Side-chain swaps in a minibinder against an Actinomycetota hydrolase

The surface covered by the binder, on a hydrolase from Actinomycetota, was built from helices and neighbouring strands and loops, with hydrophobic side chains lying among charged ones. The binder had 65 residues, arranged as two helices joined by a loop. All structures and outcomes here were computed, and no affinity was measured.

Target sequence: MIDLSADGHVHTAFSSGRDSVSVLVAAAEQAGLTELTFADRVGPDTSWLPPYLASIQRAQQRTDVVLRRGVEVEAIGIDGWLAFPSDLSGLEVISVGLNRLPLPAGLLSPDAVRGLVDNGTMRALDVIDQVVTVTGLAVERVSRYAPTRLARPLDFLARSGIDESAVPDAALAELVEALRVNGTVVEVSERHRLPGTRLVRACVEQGVRLVAASDAVRAGEVGVFRYVREVSAALADEAATASAAC

Starting binder sequence: DDERAIRRLREKYGPFFKKFLDKIANSGDFGGSSNFSKEEKKIFIKGFREYVKLAKSVWRRRRRR

Folding the sequences together gives this model.
């Protein structure tokens, strides 16, 4: 079951969103949400983190919606290293994003990986192994600092033209085990319509928590769940079927 | 240790990966076989597979702790 009264990932005008914290909170209230997590993307050069956190704190005083001070940090190293901002103080949640494929020297975009796989220079299975491994190492590292979520699980593969069905069962199991042992919460993304049913089912089977995430970039998207509602309904049907079979 | 192993791999393949990435960035043609020789592709494949193996080894060791 996924709680549709909570939105676990929205963006503000501090980074990639169109709307202020206060406008997004009003949208959350109108959507009937009980909880809203802000998770703008940050990096080493981010200068706006203190006013961002202060804005969320001020908004909390004017709403009954529980506001979570969060950010998304990019996994950039072959050992799970992340592009942390200089100061993590005041964060309640850190979402891990894998947006580019780490190499010993540099990062590959999904478009570059797609081209290299299409022309036979890279094997899809090696890309899958790297994504799973870096993700596992990254969530382990971040969990030392804050409650940790995984944003847009396996989005890099989809953007690289590698379908979730191509992920071997063993690799999927390794990923889910890493999420479980590190207490990582998995975001089910409305905007990106992922993860798919294989990963969702594996998470539920192993007790990995799922949260709804609009990945909203504007107020009208906050708390609007169609894909996440479908996923939540499918999980509820499976739970009812399993209980009846006893 | 893990940092030393990663540094050795970076030393062995890093200059090649940097050259390869620069070639991709300058060409704009990620899929064109004319951008890369058979030998360049072989070195890339070998280096990337060694990198994947190292990362998995690091990850497996850290899970046992």
């Amino acid at each position: 079951m996924i709680d549709l009264s909570a939105d676990g990932h929205v963006h503000t005008a501090f980074s990639s969103g169109r709307d202020s914290v206060s406008v997004l909170v009003a949208a959350a209230e109108q959507a009937g949400l009980t909880e809203l997590t802000f998770a703008d993307r940050v990096g080493p050069d981010t200068s706006w983190l203190p006013p961002y956190l202060a804005s969320i704190q001020r908004a909390q005083q004017r709403t009954d919606v529980v506001l979570r001070r969060g950010v998304e940090v990019e996994a950039i190293g072959i050992d799970g290293w992340l592009a942390f901002p200089s100061d993590l103080s005041g964060l309640e949640v850190i979402s891990v994003g894998l947006n580019r494929l780490p190499l010993p020297a540099g990062l590959l975009s999904p478009d570059a990986v797609r081209g290299l796989v299409d022309n036979g220079t890279m094997r899809a299975l090696d890309v899958i192994d790297q994504v799973v491994t870096v993700t596992g190492l990254a969530v382990e590292r971040v969990s030392r600092y804050a409650p940790t979520r995984l944003a847009r699980p396996l989005d890099f593969l989809a953007r690289s033209g590698i379908d979730e069905s191509a992920v071997p069962d063993a690799a999927l199991a390794e990923l889910v085990e890493a999420l479980r042992v590190n207490g990582t919460v998995v975001e089910v993304s409305e905007r990106h319509r992922l993860p798919g049913t294989r990963l969702v089912r594996a998470c539920v089977e192993q007790g990995v928590r799922l949260v709804a995430a609009s990945d909203a970039v504007r107020a009208g998207e906050v708390g609007v769940f169609r894909y996440v509602r479908e996923v939540s309904a499918a999980l509820a049907d499976e739970a009812a079927t399993a209980s009846a079979a006893c | 240790d893990d940092e030393r192993a990663i540094r050795r791999l970076r030393e062995k393949y890093g200059p090649f990966f940097k050259k390869f990435l620069d070639k991709i960035a300058n060409s704009g043609d990620f899929g064109g076989s004319s951008n890369f020789s058979k030998e360049e592709k072989k070195i890339f494949i070998k280096g990337f597979r060694e990198y994947v193996k190292l990362a998995k080894s690091v990850w497996r060791r850290r899970r046992r702790r």

Each mutant was made from, and compared with, the best design up to that point, called the incumbent. Swaps always refer to binder residues.

The first mutant was p.Lys18Glu + p.Phe48Arg + p.Ala55Leu. Lys18, in the first helix, grazed target Ala105. In the second helix, Phe48 lay against target Leu101, Leu103, Met122, Asp126, Val127 and Gln130, while Ala55 lightly met target Ile78, Gln130, Thr133 and Leu137. Predicted binding was greatly reduced, and the starting design stayed. The model could not place the mutant reliably. Burying arginine's charge in a mostly hydrophobic patch is a plausible cause, although crowding by Leu55 or the charge reversal at position 18 may have contributed.

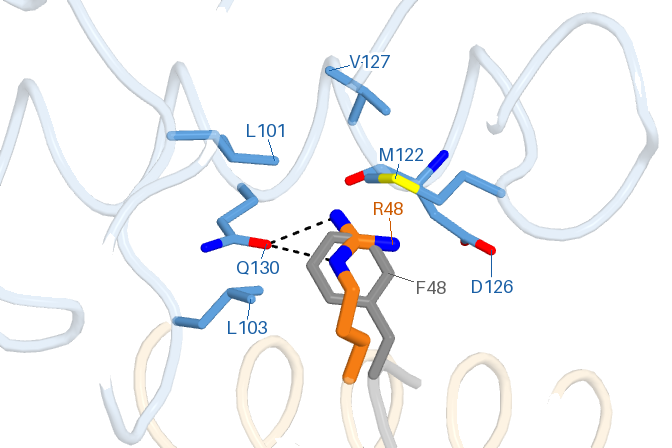
The p.Phe48Arg swap beside target Leu103, Met122 and Val127, with the old side chain gray, the new one orange and target residues blue. These views use one predicted model apiece and draw its polar contacts as dashes; only those that persist from model to model count as bonds in the text.

Next came p.Gly31His, in the loop, where the glycine skimmed target Gly115 and Asn119. It was predicted to be harmless, but no advance, and was not kept. Histidine made only glancing contact with target Gly115 and Asp118, suggesting a rim position with room to spare.

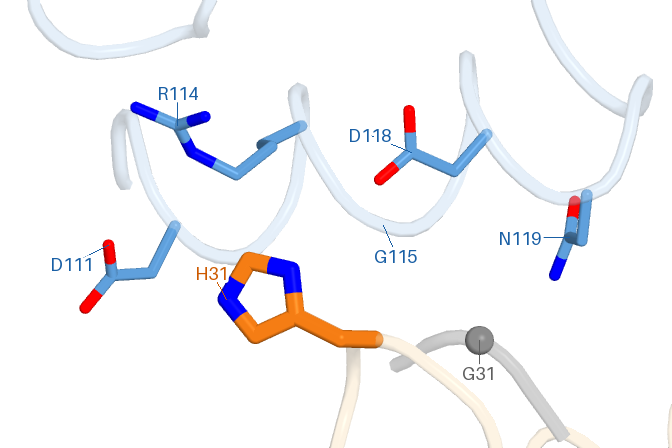
The p.Gly31His swap near target Gly115, Asp118 and Asn119.

The mutant p.Phe48Met + p.Arg60Glu replaced the ring lying on target Leu103, Met122 and Val127, along with a second-helix arginine that brushed target Glu174. It was less likely to bind, by the model, and was dropped. No dependable pose emerged. Methionine is hydrophobic but flexible and may fill the patch less well than a ring, while Glu60 may be repelled by target Glu174. The two effects could not be separated.

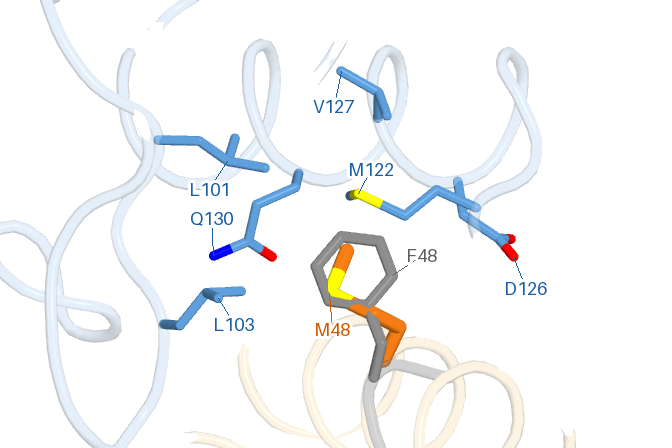
The p.Phe48Met swap among target Leu101, Leu103, Met122 and Val127.

In p.Arg10Asn + p.Trp59Phe, the first-helix arginine had rested on target Pro104 and hydrogen-bonded to its backbone. The second-helix tryptophan had covered target Val132, Thr133, Gly136, Leu137, Glu174 and Ala178. Predicted binding improved, and this mutant became the incumbent. Asn10 only just reached Pro104, whereas Phe59 kept the tryptophan's partners except Val132. The smaller ring may sit more comfortably over target Gly136, whose lack of a side chain exposes the helix backbone, but neither swap was tried alone.

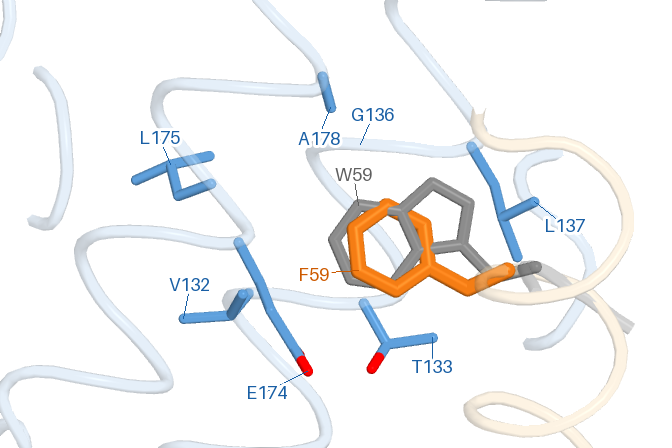
The p.Trp59Phe swap over target Thr133, Gly136, Leu137 and Ala178.

The single swap p.Leu54Lys altered a second-helix residue with no consistent target contact. The mutant was much more likely to bind, by the model, and took over as incumbent. Lys54 had no regular partner either, so its own contacts did not explain the gain. Elsewhere, binder Glu3 formed salt bridges with target Arg141 and Arg144, and binder Ile6 reached target Leu137, while Phe20, Phe30 and Phe44 each gave up some packing. Lysine suits a solvent-facing position better than leucine does, and may have changed how the helices settled on the target.

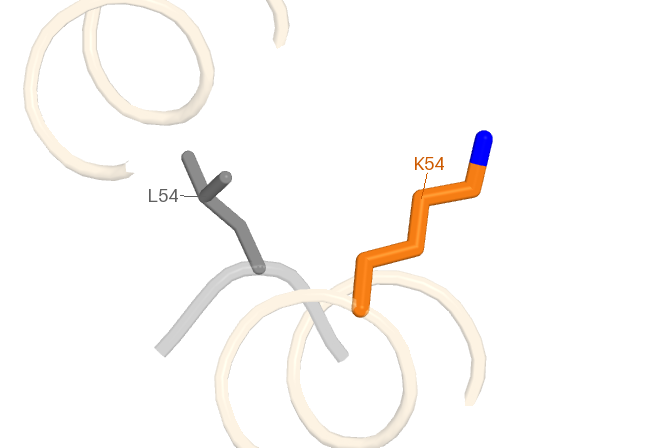
The p.Leu54Lys swap, with no target residue near enough to be drawn.

Then came p.Phe36Gln + p.Lys41Leu + p.Val52Asn. Phe36, in the loop, leaned on target Leu116. In the second helix, Lys41 touched target Thr121 and hydrogen-bonded to the backbone of target Asn119, and Val52 sat against target Asp126 and Asp129. The combination was predicted to be very harmful and was discarded. Its position on the target was too uncertain to read contacts from. Two hydrophobic contact residues had become polar, and asparagine is also a poor helix former, so lost packing or a weakened helix may have been responsible.

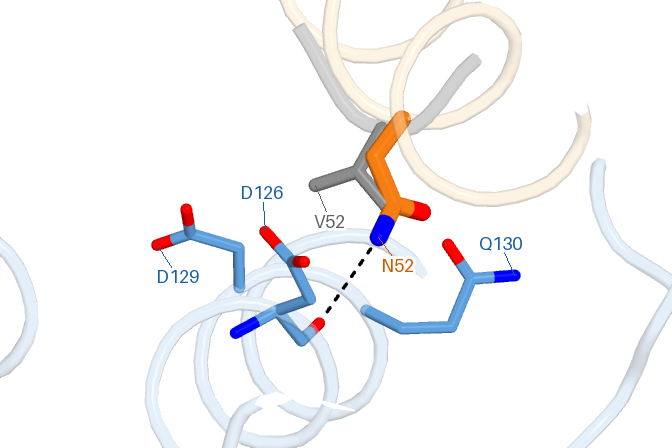
The p.Val52Asn swap next to target Asp126, Asp129 and Gln130.

The mutant p.Lys18Met + p.Tyr51Trp + p.Arg63Tyr changed the lysine at the edge of target Ala105, a second-helix tyrosine on target Ile78 and Pro104, and an arginine near the binder's end that lay along target Glu174, Glu177 and Ala178. Predicted binding fell sharply, and the incumbent stood. Yet Met18 settled on Ala105, Trp51 added target Leu103 and Gln130, and Tyr63 hydrogen-bonded to target Glu140 and Asn182. Meanwhile binder Ile6 left target Leu137, Phe36 left target Leu116, and Lys41 lost its hydrogen bond. The bulkier rings may have pushed the binder out of position, making local gains at the expense of the wider fit.

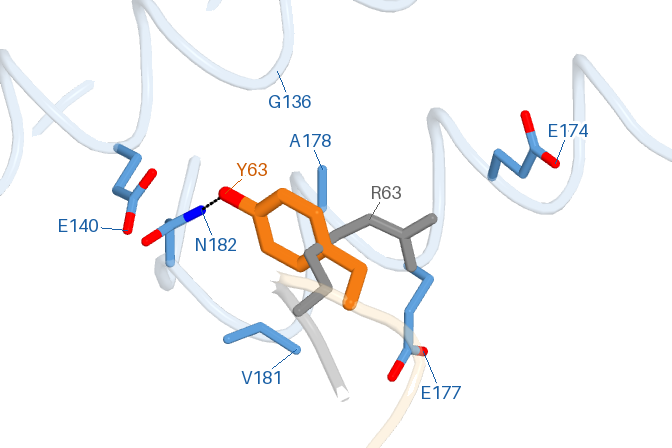
The p.Arg63Tyr swap near target Glu140, Ala178, Val181 and Asn182.

In p.Ile6Phe + p.Lys41Met + p.Arg63Leu, the first-helix isoleucine had touched target Ile78, Asp79 and Leu137. Lys41 had engaged target Asn119 and Thr121, and Arg63 target Glu174, Glu177 and Ala178. The set was predicted to be helpful and became the incumbent. Phe6 kept the same partners, Met41 stayed on Thr121 without the hydrogen bond, and Leu63 rested on Glu177 and Ala178. Binder Tyr51 gained a hydrogen bond to target Gln130 and Arg60 moved against target Glu174, while the Glu3 salt bridges disappeared. Nonpolar side chains may cover these spots at a lower cost in shed water, though no single swap could be credited. Losing the Lys41 hydrogen bond was evidently tolerable in the model.

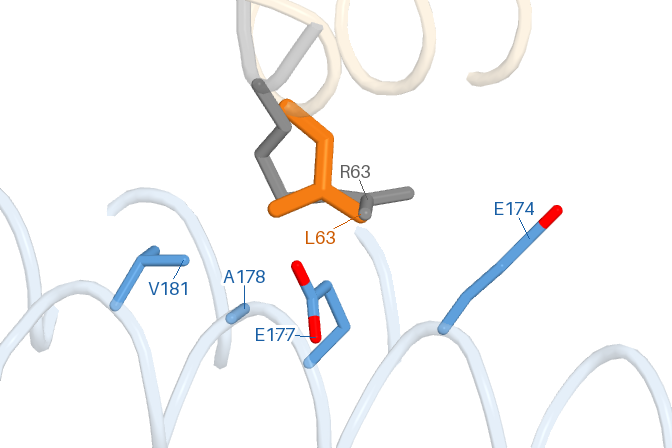
The p.Arg63Leu swap beside target Glu174, Glu177, Ala178 and Val181.

The pair p.Ser33Glu + p.Phe59Leu replaced a loop serine that grazed target Asn119 and the ring on target Thr133, Gly136, Leu137 and Ala178. Predicted binding was reduced, so neither swap was retained. Glu33 remained as marginal as the serine. Leu59 picked up target Val132 but lost Ala178, which suggests that leucine spans this patch less well than a flat ring, although the new loop charge could also have mattered.

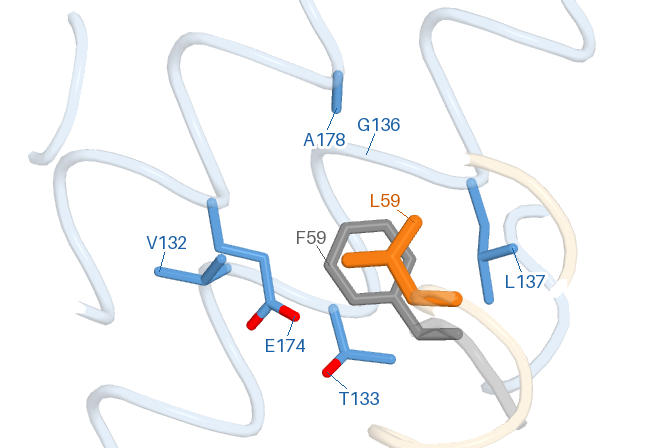
The p.Phe59Leu swap among target Val132, Thr133, Gly136, Leu137 and Ala178.

With p.Phe6Leu + p.Arg60Lys, the residues exchanged were the ring on target Ile78, Asp79 and Leu137 and the arginine now salt-bridged to target Glu174. Predicted binding was essentially unchanged, and the incumbent remained. Leu6 lost Ile78, which binder Asn10 took up, and Lys60 preserved the salt bridge. Both swaps conserved chemical character, which was probably enough at these positions.

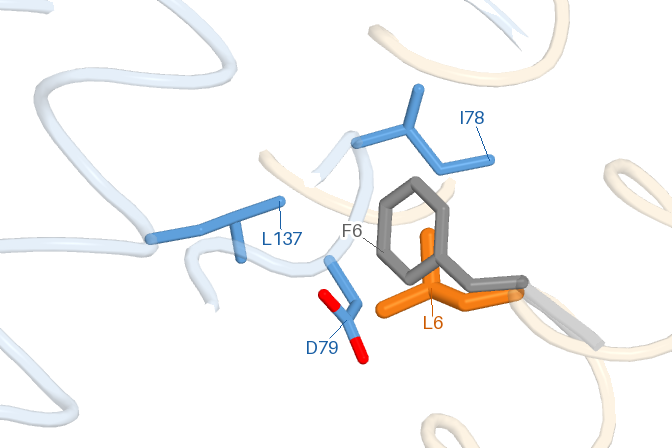
The p.Phe6Leu swap facing target Ile78, Asp79 and Leu137.

The next mutant was p.Glu3Asp + p.Arg49Glu. Glu3, at the start of the first helix, had no lasting partner in the incumbent. Arg49, in the second helix, lay against target Asp126 and the like-charged target Arg123. The mutant was about as likely to bind as before, by the model, and was set aside. Asp3 brushed target Arg141, and Glu49 formed a salt bridge with Arg123, while binder Tyr51 lost hold of target Gln130. The gain and the loss may have offset each other.

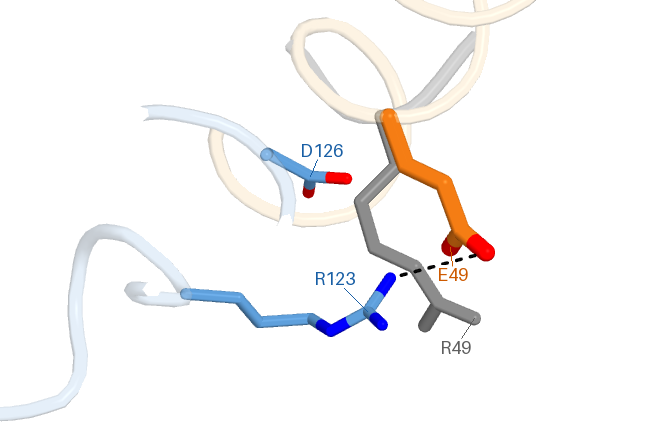
The p.Arg49Glu swap with target Arg123 and Asp126.

Then p.Arg49Glu was tried alone, again replacing the arginine beside target Arg123 and Asp126. It was predicted to be neutral and was not adopted. The salt bridge to Arg123 formed again, and binder Tyr51 again parted from target Gln130. With both a positive and a negative neighbour, reversing the charge probably just traded one attraction and repulsion for another.

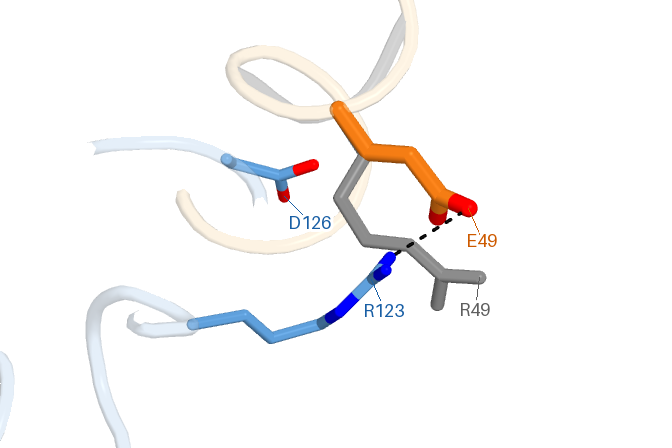
The p.Arg49Glu swap, made alone, beside target Arg123 and Asp126.

In p.Glu3Asp + p.Arg62Leu, the unpartnered glutamate was changed along with a second-helix arginine that bridged to target Glu140 but lay close to target Arg144. Predicted binding stayed about level, leaving the incumbent in place. Asp3 paired with target Arg141 while approaching the like-charged target Asp79, and Leu62 only skimmed target Leu137. Here too, mixed charges may have made each salt bridge worth little.

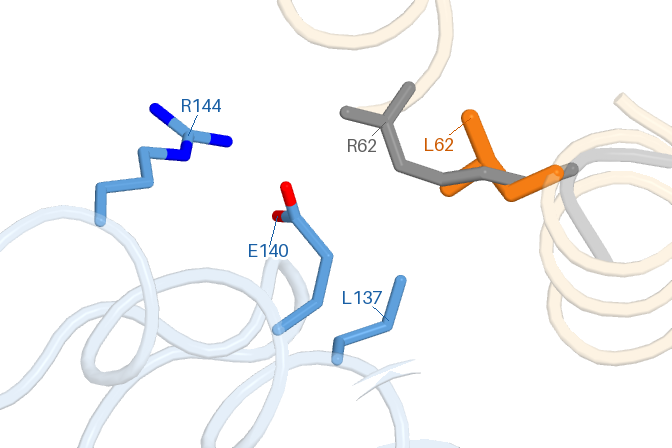
The p.Arg62Leu swap near target Leu137, Glu140 and Arg144.

The swap p.Ile24Val shortened a first-helix side chain resting on target Leu108. It was predicted to be harmless, without benefit, and was not carried forward. Val24 met target Leu116 instead, as did binder Phe20. The neighbouring leucines apparently offered alternative footing for a small hydrophobic residue.

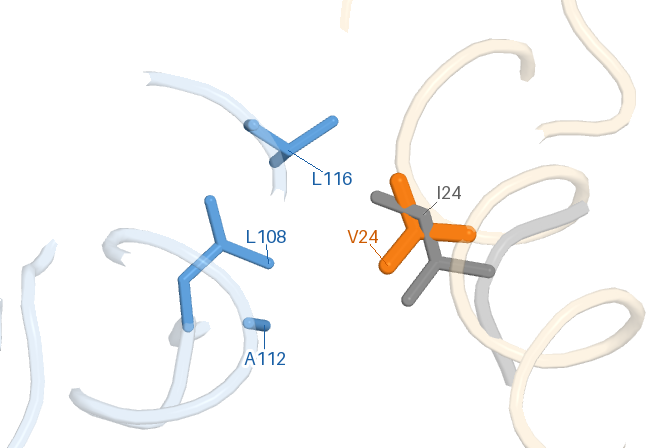
The p.Ile24Val swap near target Leu108, Ala112 and Leu116.

The mutant p.Phe6Leu + p.Gly14Glu + p.Gly32Lys altered the ring on target Ile78, Asp79 and Leu137, a first-helix glycine just reaching target Pro104 and Ala105, and a loop glycine with no regular target contact. Predicted binding hardly moved, and the incumbent held. Leu6 again lost Ile78, Glu14 lay on Ala105, and Lys32 found no steady partner. Binder Glu3 regained its salt bridges to target Arg141 and Arg144 with no net benefit, suggesting that these peripheral pairs counted for little.

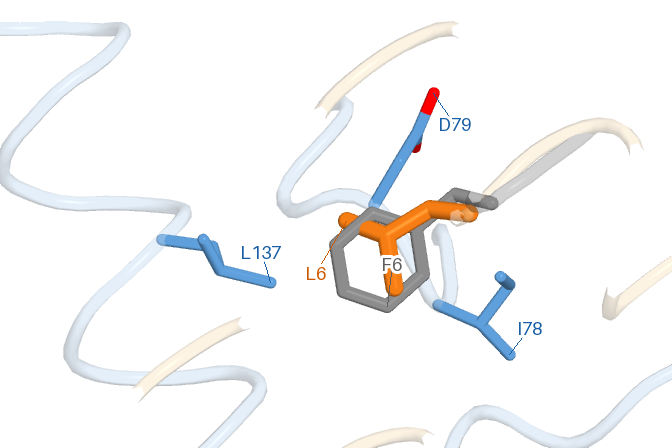
The p.Phe6Leu swap alongside target Ile78, Asp79 and Leu137.

In p.Phe30Tyr + p.Tyr51Arg, the loop phenylalanine had no stable contact in the incumbent, while Tyr51 lay on target Pro104 and Gln130 and hydrogen-bonded to the latter. The mutant was far less likely to bind, by the model, and was rejected. Tyr30 reached target Asp111 and Ala112, and Arg51 touched target Ile78 and Pro104 but not Gln130. That hydrogen bond had been lost without penalty in other mutants, so a likelier cause was a charge replacing a ring against nonpolar residues. An effect of Tyr30 could not be excluded.

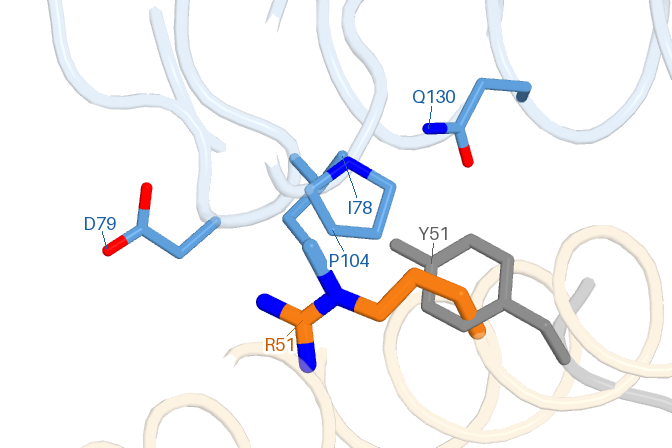
The p.Tyr51Arg swap among target Ile78, Asp79, Pro104 and Gln130.

The best design overall was therefore the incumbent carrying p.Ile6Phe + p.Arg10Asn + p.Lys41Met + p.Leu54Lys + p.Trp59Phe + p.Arg63Leu. Its predicted binding was greatly improved over the start, and its interface was modelled with confidence.

Final binder sequence: DDERAFRRLNEKYGPFFKKFLDKIANSGDFGGSSNFSKEEMKIFIKGFREYVKKAKSVFRRRLRR

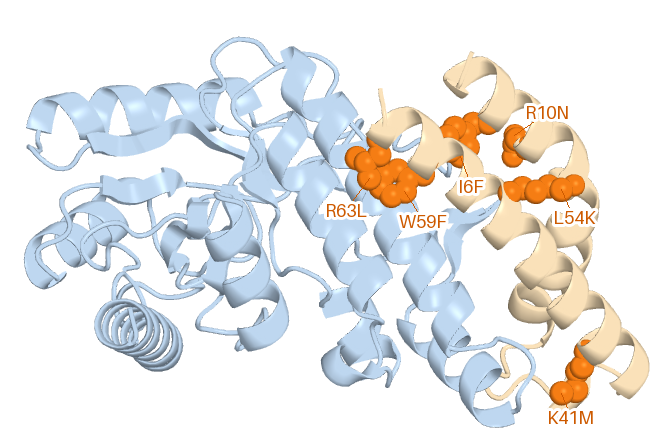
The whole final complex, with the target pale blue, the binder pale orange and the side chains that differ from the start as orange spheres.

Against this target, the predictions favored an interface carried by rings on the binder's second helix: Phe48 on target Leu103, Met122 and Val127, Tyr51 on target Pro104, and Phe59 on target Thr133, Gly136, Leu137 and Ala178. Hydrophobic support came from binder Phe17, Leu21 and Ile24 along target Leu103 to Leu108, from Phe36 on target Leu116, from Met41, Phe44 and Ile45 around target Thr121, and from Val52 and Leu63. Position 6 accepted phenylalanine or leucine, position 60 accepted either arginine or lysine opposite target Glu174, and position 54, away from the target, did much better with lysine than leucine.

The predictions disfavored mutants that put a charge at position 48 or 51, removed the ring at 48 or 59, placed bulkier rings at 51 and 63, or made 36 and 52 polar, although each of these changes came in combination with others. Rearranging salt bridges at positions 3, 49 and 62, where the target presented both charges, brought no predicted gain.